A nanobody against an MPN domain-containing protein from Clostridiales bacterium

Target sequence: MKMIINYRNKRNIDLLKMMINEENNVGVEEEILNRFGDNIAEILLHSTELELTAIKGIGPKKASQIIAFREIIRRLYEVPALENNKITSPTDVFNLVKGNLMHEEIEHFQILILDTKNKVKNIENISTGSLNSSIVHPREVFNTAIRRRAANIIAVHNHPSGDTKPSREDISITERLVKAGELVGIKLLDHIIVGNCSYLSFKEEGII

Starting nanobody (VHH): EVQLVESGGGLVQAGGSLRLSCVASGITLDTESTAWYRQPPGNERDWVATILKGDPYEADSVKGRFTVSRDNAKNTLYLQMNSLEPEDTATYYCWDRRNKIWGQGTLVTVSS

Modelled complex:
Amino acid sequence: MKMIINYRNKRNIDLLKMMINEENNVGVEEEILNRFGDNIAEILLHSTELELTAIKGIGPKKASQIIAFREIIRRLYEVPALENNKITSPTDVFNLVKGNLMHEEIEHFQILILDTKNKVKNIENISTGSLNSSIVHPREVFNTAIRRRAANIIAVHNHPSGDTKPSREDISITERLVKAGELVGIKLLDHIIVGNCSYLSFKEEGII
Amino acid sequence: EVQLVESGGGLVQAGGSLRLSCVASGITLDTESTAWYRQPPGNERDWVATILKGDPYEADSVKGRFTVSRDNAKNTLYLQMNSLEPEDTATYYCWDRRNKIWGQGTLVTVSS
């Protein structure tokens, strides 16, 4: 008689071992925990093929299985725009962008181009790499916003560390964009920092 | 009752200093986020400073001159304002994230 498996009661490491057909391999579990600790998301989301195959019991085939599953997870977080792509809360912004930003290893600064009904027309990348006010400048942001005929914009960037706390530079850039938007007539409605399964909204936190 | 009460405003000459207080009653100030805003005469409300999870953040226009702090034992948010300029003239408001409430405001007037 085959027992019914309650997957919700399994530890994350048990589920990973089942996925790669290593359910009873204590050595694989020990190496994974020693290398990545309790943070199983690191092995699923951020590990390289080379790092995975360095684990005894994980060859190229099992490494490929993990990487393929990671791509499936990435695609599930890419929520396609439905007919109602309207932004009504910071959570809507986070859900729209998390698939592309949450797991990125470098910073990306993007703007959401909104129409007069707060529907997202486009998402435009302004900068990739370490952010500073010289790179994320009002002329670059609003050149894009004007060319895309934005009614309003929302700024978004990720912190690869997973921590959503704003840097001093994040504050300074945001203040400049708020003031420039008021003059240009294309308001910056909010700035969202994307971390590890979390976000910070400047407007919600009383920073703008 | 739940309220935020600002105090410490008044008339001061340019270059002077003031310390604003915001005392919460009926609630504990949000330990994650509390803020100061100001509204200059005839203008919209502007962000001044925020304590977010214990870390102070100040707007560029006041950085180096204004310091935000919080005394949890007194349930009070402070704004130390130094080197005041006439453009700092405004009604200053305290804001609390958890309860989404504003204080009544305290007027600061900076004369030349």
């Amino acid at each position: 008689m085959k027992m019914i498996i309650n997957y919700r009661n399994k530890r994350n490491i048990d589920l990973l071992k089942m996925m790669i057909n290593e359910e009873n391999n204590v050595g694989v579990e020990e190496e994974i925990l020693n290398r990545f600790g309790d943070n199983i998301a690191e092995i699923l989301l951020h590990s390289t093929e080379l790092e995975l195959t360095a684990i005894k019991g994980i060859g190229p085939k099992k490494a490929s299985q993990i990487i393929a599953f990671r791509e499936i997870i990435r695609r599930l977080y890419e929520v396609p725009a439905l007919e109602n792509n309207k932004i009504t809360s910071p959570t809507d912004v986070f859900n729209l962008v998390k698939g592309n930003l949450m797991h990125e290893e470098i910073e990306h600064f993007q703007i959401l181009i909104l129409d007069t009904k707060n529907k997202v027309k486009n998402i435009e990348n302004i900068s990739t790499g370490s952010l500073n006010s010289s790179i994320v400048h009002p002329r670059e942001v609003f050149n894009t916003a004007i060319r895309r005929r934005a009614a309003n914009i929302i700024a978004v960037h990720n912190h690869p560390s997973g921590d959503t706390k704003p840097s001093r530079e994040d504050i300074s850039i945001t203040e400049r964009l708020v003031k420039a938007g008021e003059l240009v007539g294309i308001k910056l409605l909010d700035h969202i920092i994307v971390g590890n399964c979390s976000y910070l909204s400047f407007k919600e936190e009383g920073i703008i | 009752e739940v309220q935020l009460v600002e105090s410490g405003g008044g008339l001061v000459q340019a270059g002077g200093s003031l310390r604003l207080s915001c005392v919460a009653s009926g609630i504990t100030l949000d330990t994650e986020s509390t803020a100061w805003y100001r509204q200059p005469p005839g203008n919209e409300r502007d962000w001044v400073a925020t304590i977010l999870k214990g870390d102070p953040y100040e707007a560029d226009s006041v950085k180096g001159r204004f310091t935000v702090s919080r005394d949890n034992a007194k349930n009070t948010l402070y704004l130390q304002m130094n080197s005041l300029e006439p453009e700092d003239t405004a009604t200053y408001y305290c804001w609390d994230r958890r309860n989404k409430i504003w204080g009544q405001g305290t007027l600061v007037t900076v004369s030349s």

The site joined a helix carrying target R168, I171, S172 and E175, the neighbouring K165–P166 loop, and the C-terminal tail, E204 to I208. The structures and binding effects described here were all computed, and none is an experimental finding. Residues are numbered sequentially along each chain, not by an antibody scheme.

The nanobody's framework W47 lay against target I171, E175, I207 and I208, while its D60 paired with target R168. Its CDR2 faced the loop, and its CDR1 and CDR3 reached the tail. Each variant was compared with the template, meaning the best design up to that point.

1. Y57K+A59I, both in CDR2, was predicted to diminish binding sharply. Binder Y57 had rested on target P166 and I171 and hydrogen-bonded to the P166 backbone, whereas A59 only grazed target E175. The variant had no reliable pose. A lysine probably suited that nonpolar patch poorly, particularly with target K165 and R168 nearby, but the two swaps could not be separated.

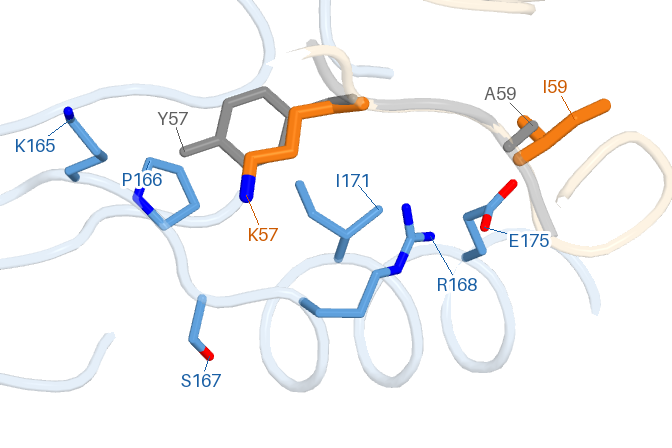
Y57K+A59I overlaid on the template's pose near target K165, P166, R168, I171 and E175, with old side chains gray, new ones orange and target residues blue. Dashes in these pictures mark polar contacts in a single prediction; the description keeps to bonds found in a majority of the models.

2. For T50I+L52F, also in CDR2, the prediction was very harmful. Binder T50 had made a hydrogen bond to the backbone of target G206, and L52 had sat against target P166 and E205. Isoleucine has no hydroxyl to offer, and phenylalanine needs more room than leucine. Either might explain why the complex could no longer be modelled with confidence.

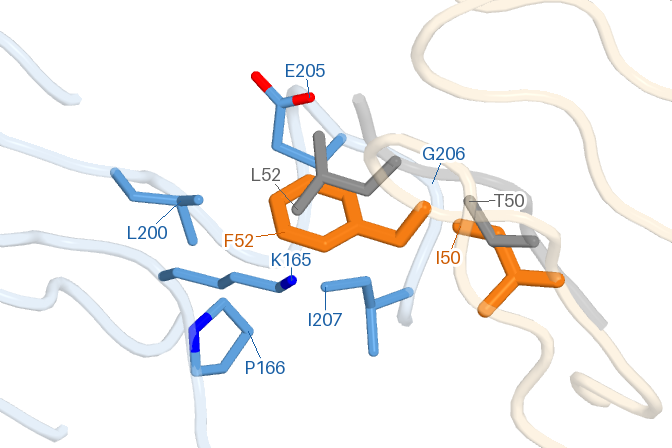
T50I+L52F beside target P166, L200, E205, G206 and I207.

3. The CDR1 pair T31V+E32D was predicted to be harmful. Neither position touched the target consistently, before or after. Some distance away, binder D60 stopped packing against target E175. The contacts offered no direct explanation, though a shift in the shape of CDR1 was possible.

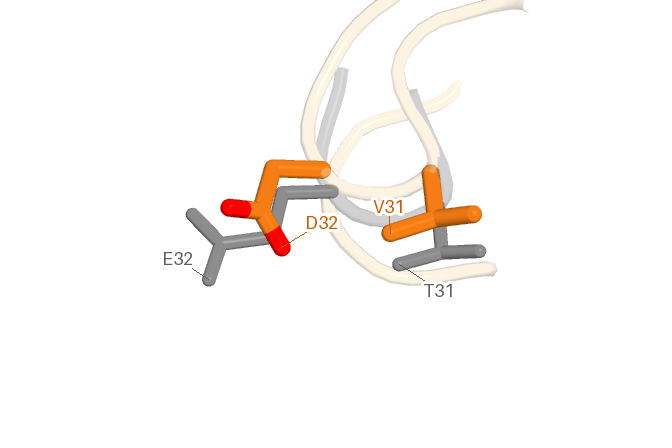
T31V+E32D, with no target residue near enough to draw.

4. E32D+S33I was predicted to diminish binding greatly. Binder E32 had no lasting contact, but S33, next to it in CDR1, had hydrogen-bonded to the backbone of target E205. Isoleucine is bulkier and its side chain cannot make that bond. It was the likelier reason no dependable pose emerged, although E32D had also been part of the previous setback.

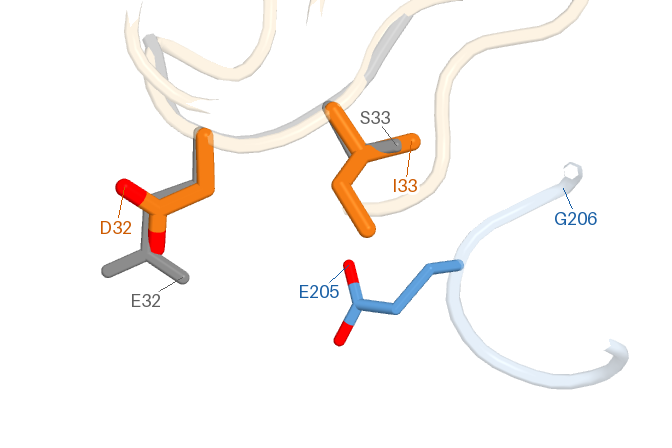
E32D+S33I overlaid on the template's pose at target E205 and G206.

5. On its own, L52P was predicted to be severely harmful. The binder's leucine had spanned target P166 and E205, linking loop and tail, and without it the nanobody found no convincing placement. Proline has less reach, lacks a backbone NH and restricts the chain, so it may have both removed packing and distorted CDR2.

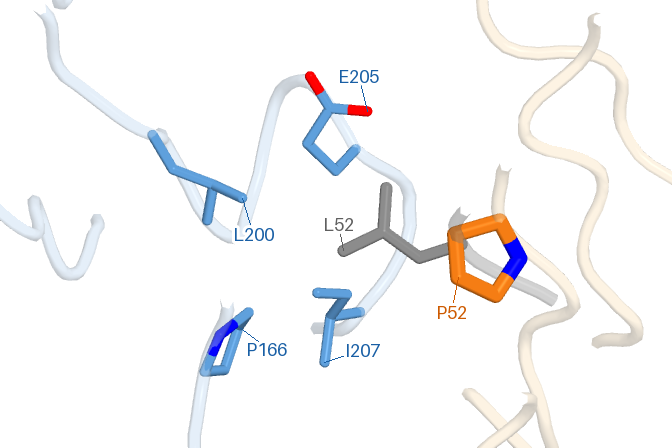
L52P overlaid on the template's pose among target P166, L200, E205 and I207.

6. Predicted binding was diminished by A59R+R97N. Binder R59 formed a salt bridge with target E175, which alanine had hardly reached, but also came near the like charge of target K179. In CDR3, N97 kept arginine's hydrogen bond to the target E204 backbone, while an ordinary hydrogen bond replaced the salt bridge and packing with E205. Binder Y37 gained packing on target I208, and W47 lost it on E175. The new ion pair did not make the combination pay.

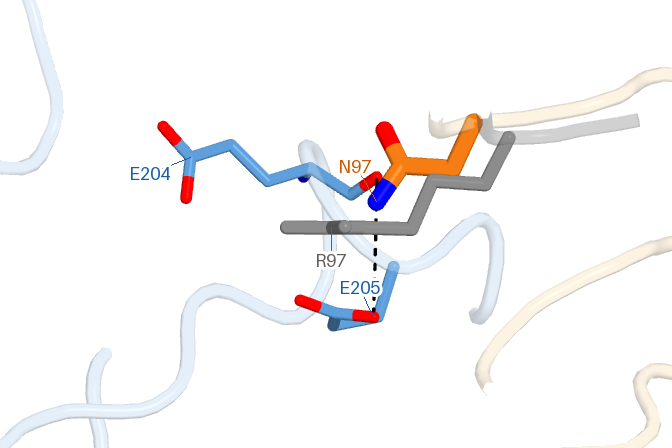
R97N facing target E204 and E205.

7. T34N was predicted to boost binding, and this variant became the template. Neither threonine nor asparagine at this CDR1 position made steady contact with the target, so the contacts did not account for the gain. One possibility is that the swap influenced how the adjacent binder S33 was presented to the tail.

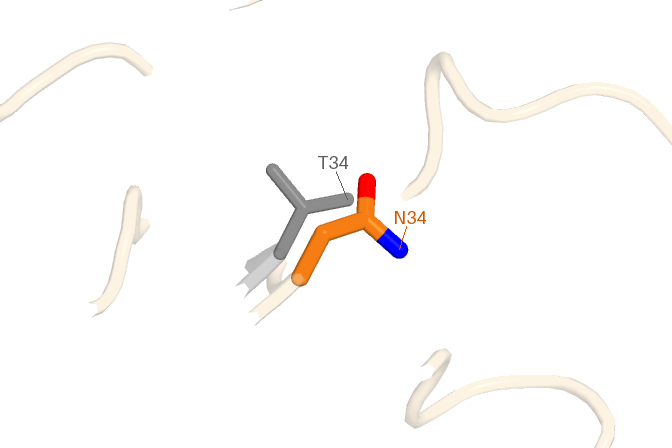
T34N, with no target residue within drawing range.

8. Y57I was predicted to be harmful. Binder Y57 had covered both target P166 and I171, but isoleucine reached only I171, and binder L52 picked up packing on P166. The pose survived with a nonpolar residue here. The loss may have come from the particular shape of isoleucine, which branches right next to the backbone.

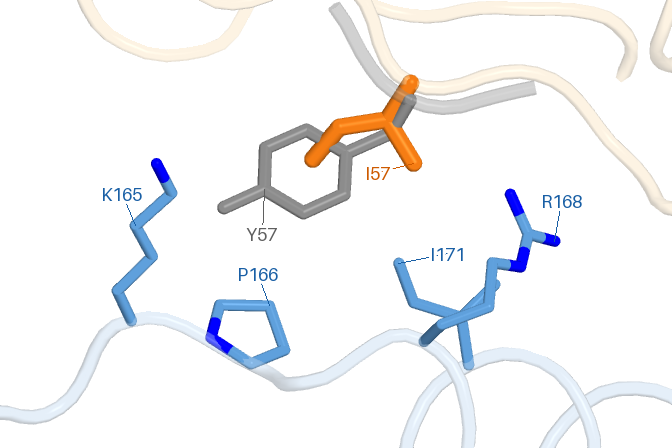
Y57I near target K165, P166, R168 and I171.

9. Y57F+R97G came out as harmless in the prediction, with no real gain, and the template stayed. Binder F57 kept the packing on target P166 and I171 and added K165. G97 gave up all of arginine's contacts, including salt bridges to target E204 and E205. Binder Y37 gained packing on target I208, while D46 approached the like-charged target E182. Either the tyrosine hydroxyl and the arginine both mattered little, or one swap offset the other.

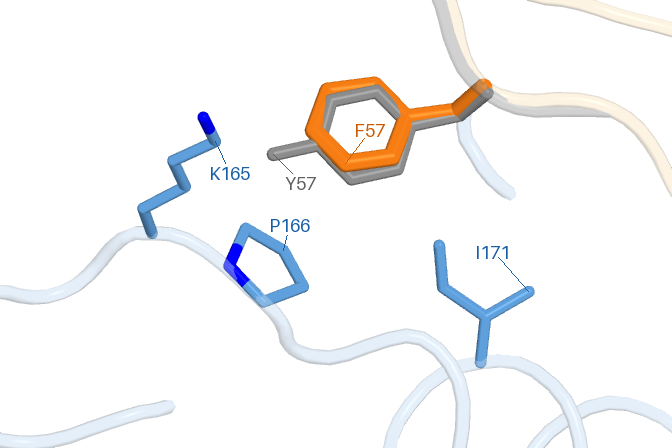
Y57F against target K165, P166 and I171.

10. S33R+T50N was predicted to diminish binding drastically. Binder S33 and T50 had fitted closely against the tail, hydrogen-bonding to the backbones of target E205 and G206 respectively, with T50 also touching I207. An arginine might seem a good partner for E205, yet no trustworthy pose remained. These positions probably needed a compact fit more than a complementary charge.

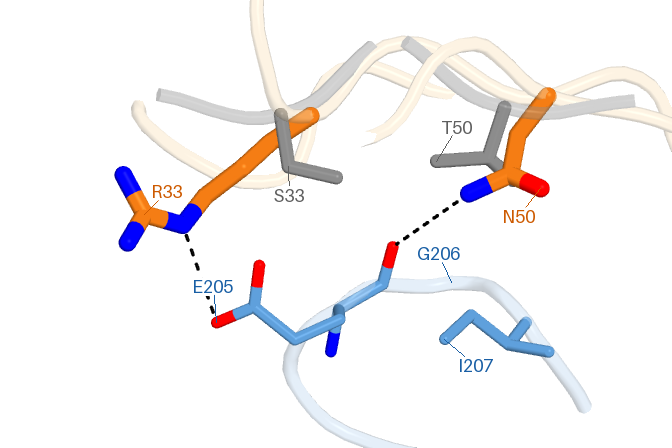
S33R+T50N along target E205, G206 and I207.

11. With Y57E+E58D, the predicted effect was strongly harmful, and the binding mode became uncertain. Binder E58 had only brushed target R168 and I171, so shortening it looked the milder change. Glutamate at 57 replaced the ring lying on target P166 and I171. As with lysine earlier, placing a charge on that nonpolar surface was the more plausible cost.

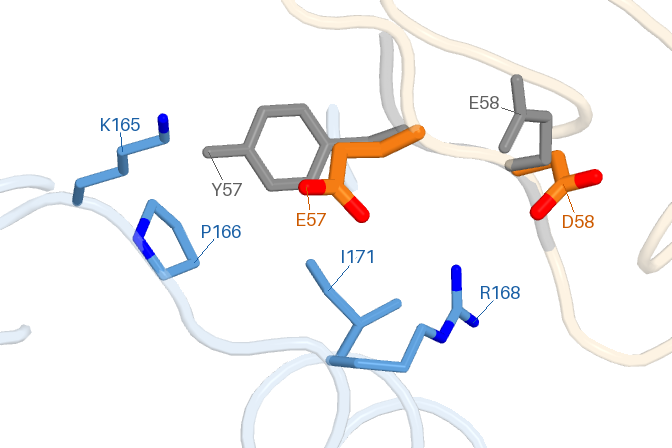
Y57E+E58D overlaid on the template's pose near target K165, P166, R168 and I171.

12. A59N+W95K was predicted to be highly harmful. Binder A59 had scarcely met target E175, but W95 in CDR3 had lain over target E205 and G206. Glycine leaves the backbone exposed for a flat ring to cover, which a flexible lysine does poorly. That loss may explain the lack of a credible pose, although A59N could have contributed.

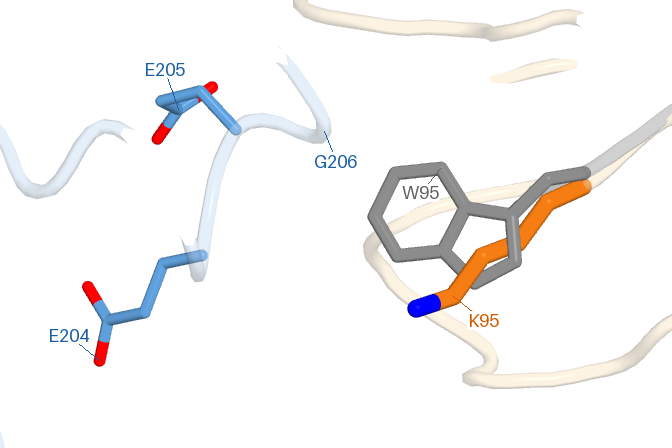
W95K next to target E204, E205 and G206.

13. A steep drop in predicted binding followed A35S+Y57H. Binder A35 had been at the very edge of contact with target G206, and Y57 had packed against target P166 and I171. Both swaps put more polar groups where the partners met, and the pose was no longer well defined. Histidine's aromatic ring may have been too polar for this patch.

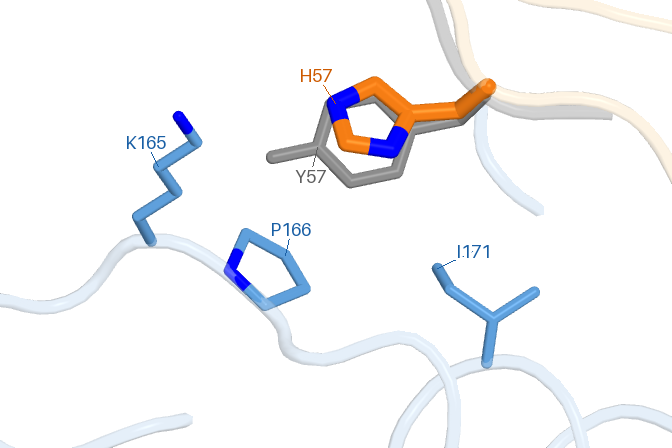
Y57H overlaid on the template's pose by target K165, P166 and I171.

14. L29F+P56G was predicted to be helpful and was carried forward in the template. Neither CDR1 position 29 nor CDR2 position 56 held a contact with the target in either form. Elsewhere, binder S33 gained a hydrogen bond to the target E205 side chain, and Y37 lost one to the I208 backbone. Glycine may have let CDR2 relax, or phenylalanine may have steadied CDR1, but the contacts could not settle this.

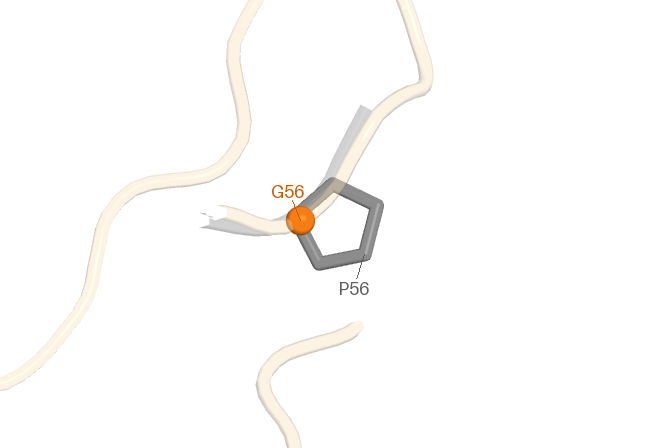
P56G, with no target residue close enough to show.

15. D55E+R97N was predicted to diminish binding substantially. In CDR2, binder E55 preserved aspartate's packing and salt bridge with target K165, although Y57 lost its own contact with that lysine. N97 traded arginine's packing, backbone bond and salt bridges at target E204 and E205 for a hydrogen bond to E205. Since glycine at 97 had been tolerated alongside Y57F, the missing charge alone was not a secure explanation.

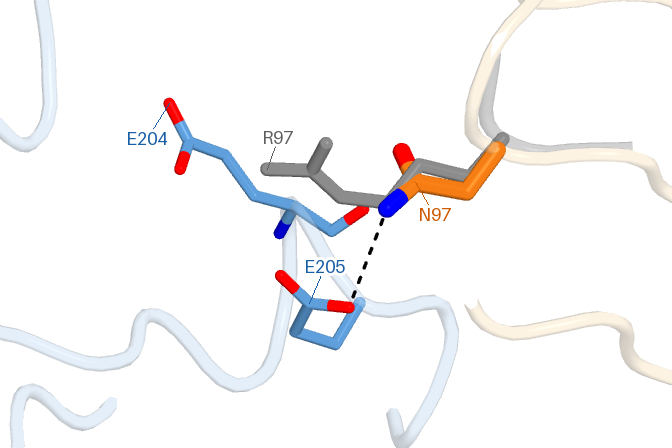
R97N opposite target E204 and E205.

16. The prediction for S33L+Y57H was again very harmful, with no pose that could be relied on. In this template, binder S33 hydrogen-bonded to both the backbone and side chain of target E205, which leucine's side chain could not do. Y57 packed against target K165, P166 and I171 and bonded to the P166 backbone. Both swaps echoed earlier losses, but neither had been tested alone.

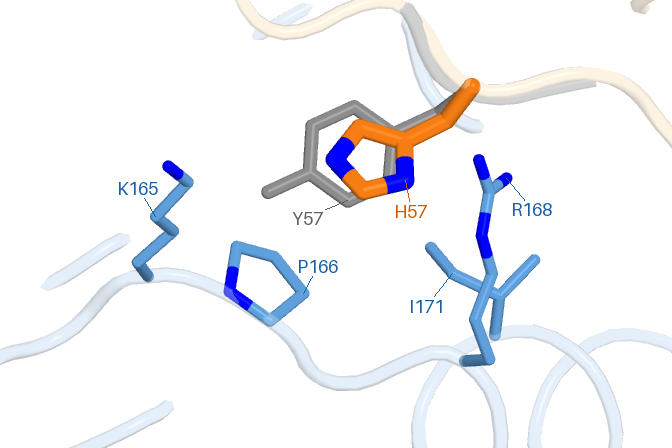
Y57H overlaid on the template's pose near target K165, P166, R168 and I171.

17. L52V+G56I was predicted to diminish binding by a wide margin. Binder V52 lost leucine's contact with target P166 and only just reached E205, while I56 made no steady contact. Binder Y57 gained packing on target I207, and D60 lost it on E175. Valine was probably too short to link loop and tail, and isoleucine at 56 may also have constrained the CDR2 turn.

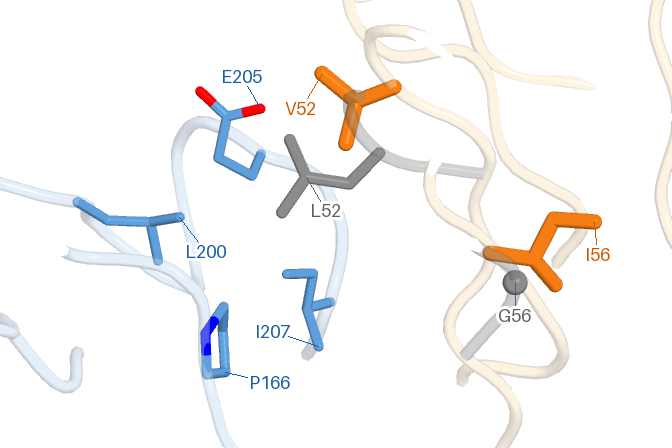
L52V+G56I near target P166, L200, E205 and I207.

18. Y57L+N99T was predicted to boost binding and became the template. Binder L57 kept only the packing on target I171, giving up tyrosine's contacts with K165 and P166, and CDR3 position 99 stayed off the target. Binder L52 gained packing on target L200, and Y37 moved its hydrogen bond from the backbone of G206 to that of I208. Leucine may have allowed a better seating than isoleucine had, but the template differed and N99T might share the credit.

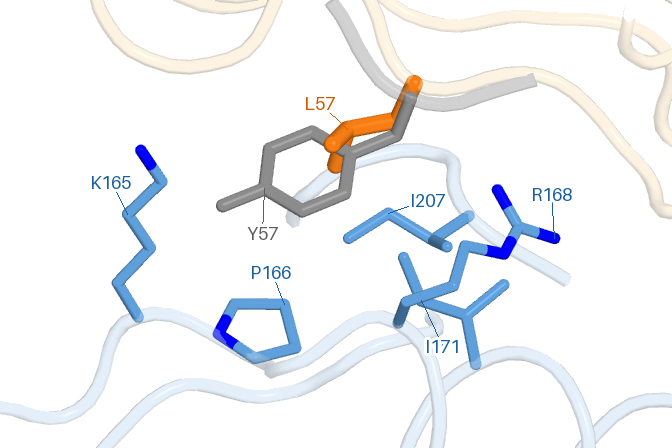
Y57L among target K165, P166, R168, I171 and I207.

The best design overall carried L29F+T34N+P56G+Y57L+N99T. Its modelled interface was confident, and its predicted binding was far better than that of the starting nanobody.

Final sequence: EVQLVESGGGLVQAGGSLRLSCVASGITFDTESNAWYRQPPGNERDWVATILKGDGLEADSVKGRFTVSRDNAKNTLYLQMNSLEPEDTATYYCWDRRTKIWGQGTLVTVSS

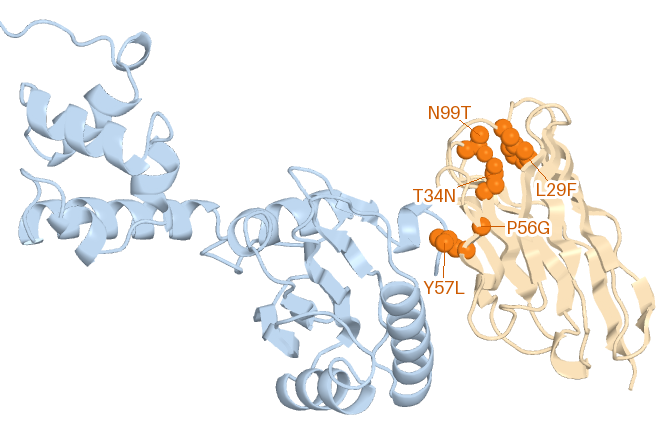
The whole final complex, with the target pale blue, the binder pale orange and side chains that differ from the start shown as orange spheres.

The predictions favored a binder that fitted closely around the target's tail and covered the nonpolar patch beside it. Small hydroxyl-bearing residues, S33 and T50, bonded to target E205 and G206, while aromatic Y37, W47 and W95 packed along the tail. Leucine at 52 spanned target P166, L200 and E205. Position 57 suited a nonpolar side chain against target I171, with leucine, tyrosine and phenylalanine all workable and isoleucine less so. Around this core, binder D55 paired with target K165, D60 with R168, and R97 with E204 and E205, though R97 could be dropped in one combination. Binder Y37, W47 and D60 were never swapped, so their roles rested on the modelled contacts alone.

The predictions argued against larger residues at 33 and 50, proline, valine or phenylalanine at 52, charge or histidine at 57, and lysine at 95, with the caution that most of these came in paired swaps. Every predicted gain included a swap away from direct contact, so the positions supporting the binding loops also deserved attention.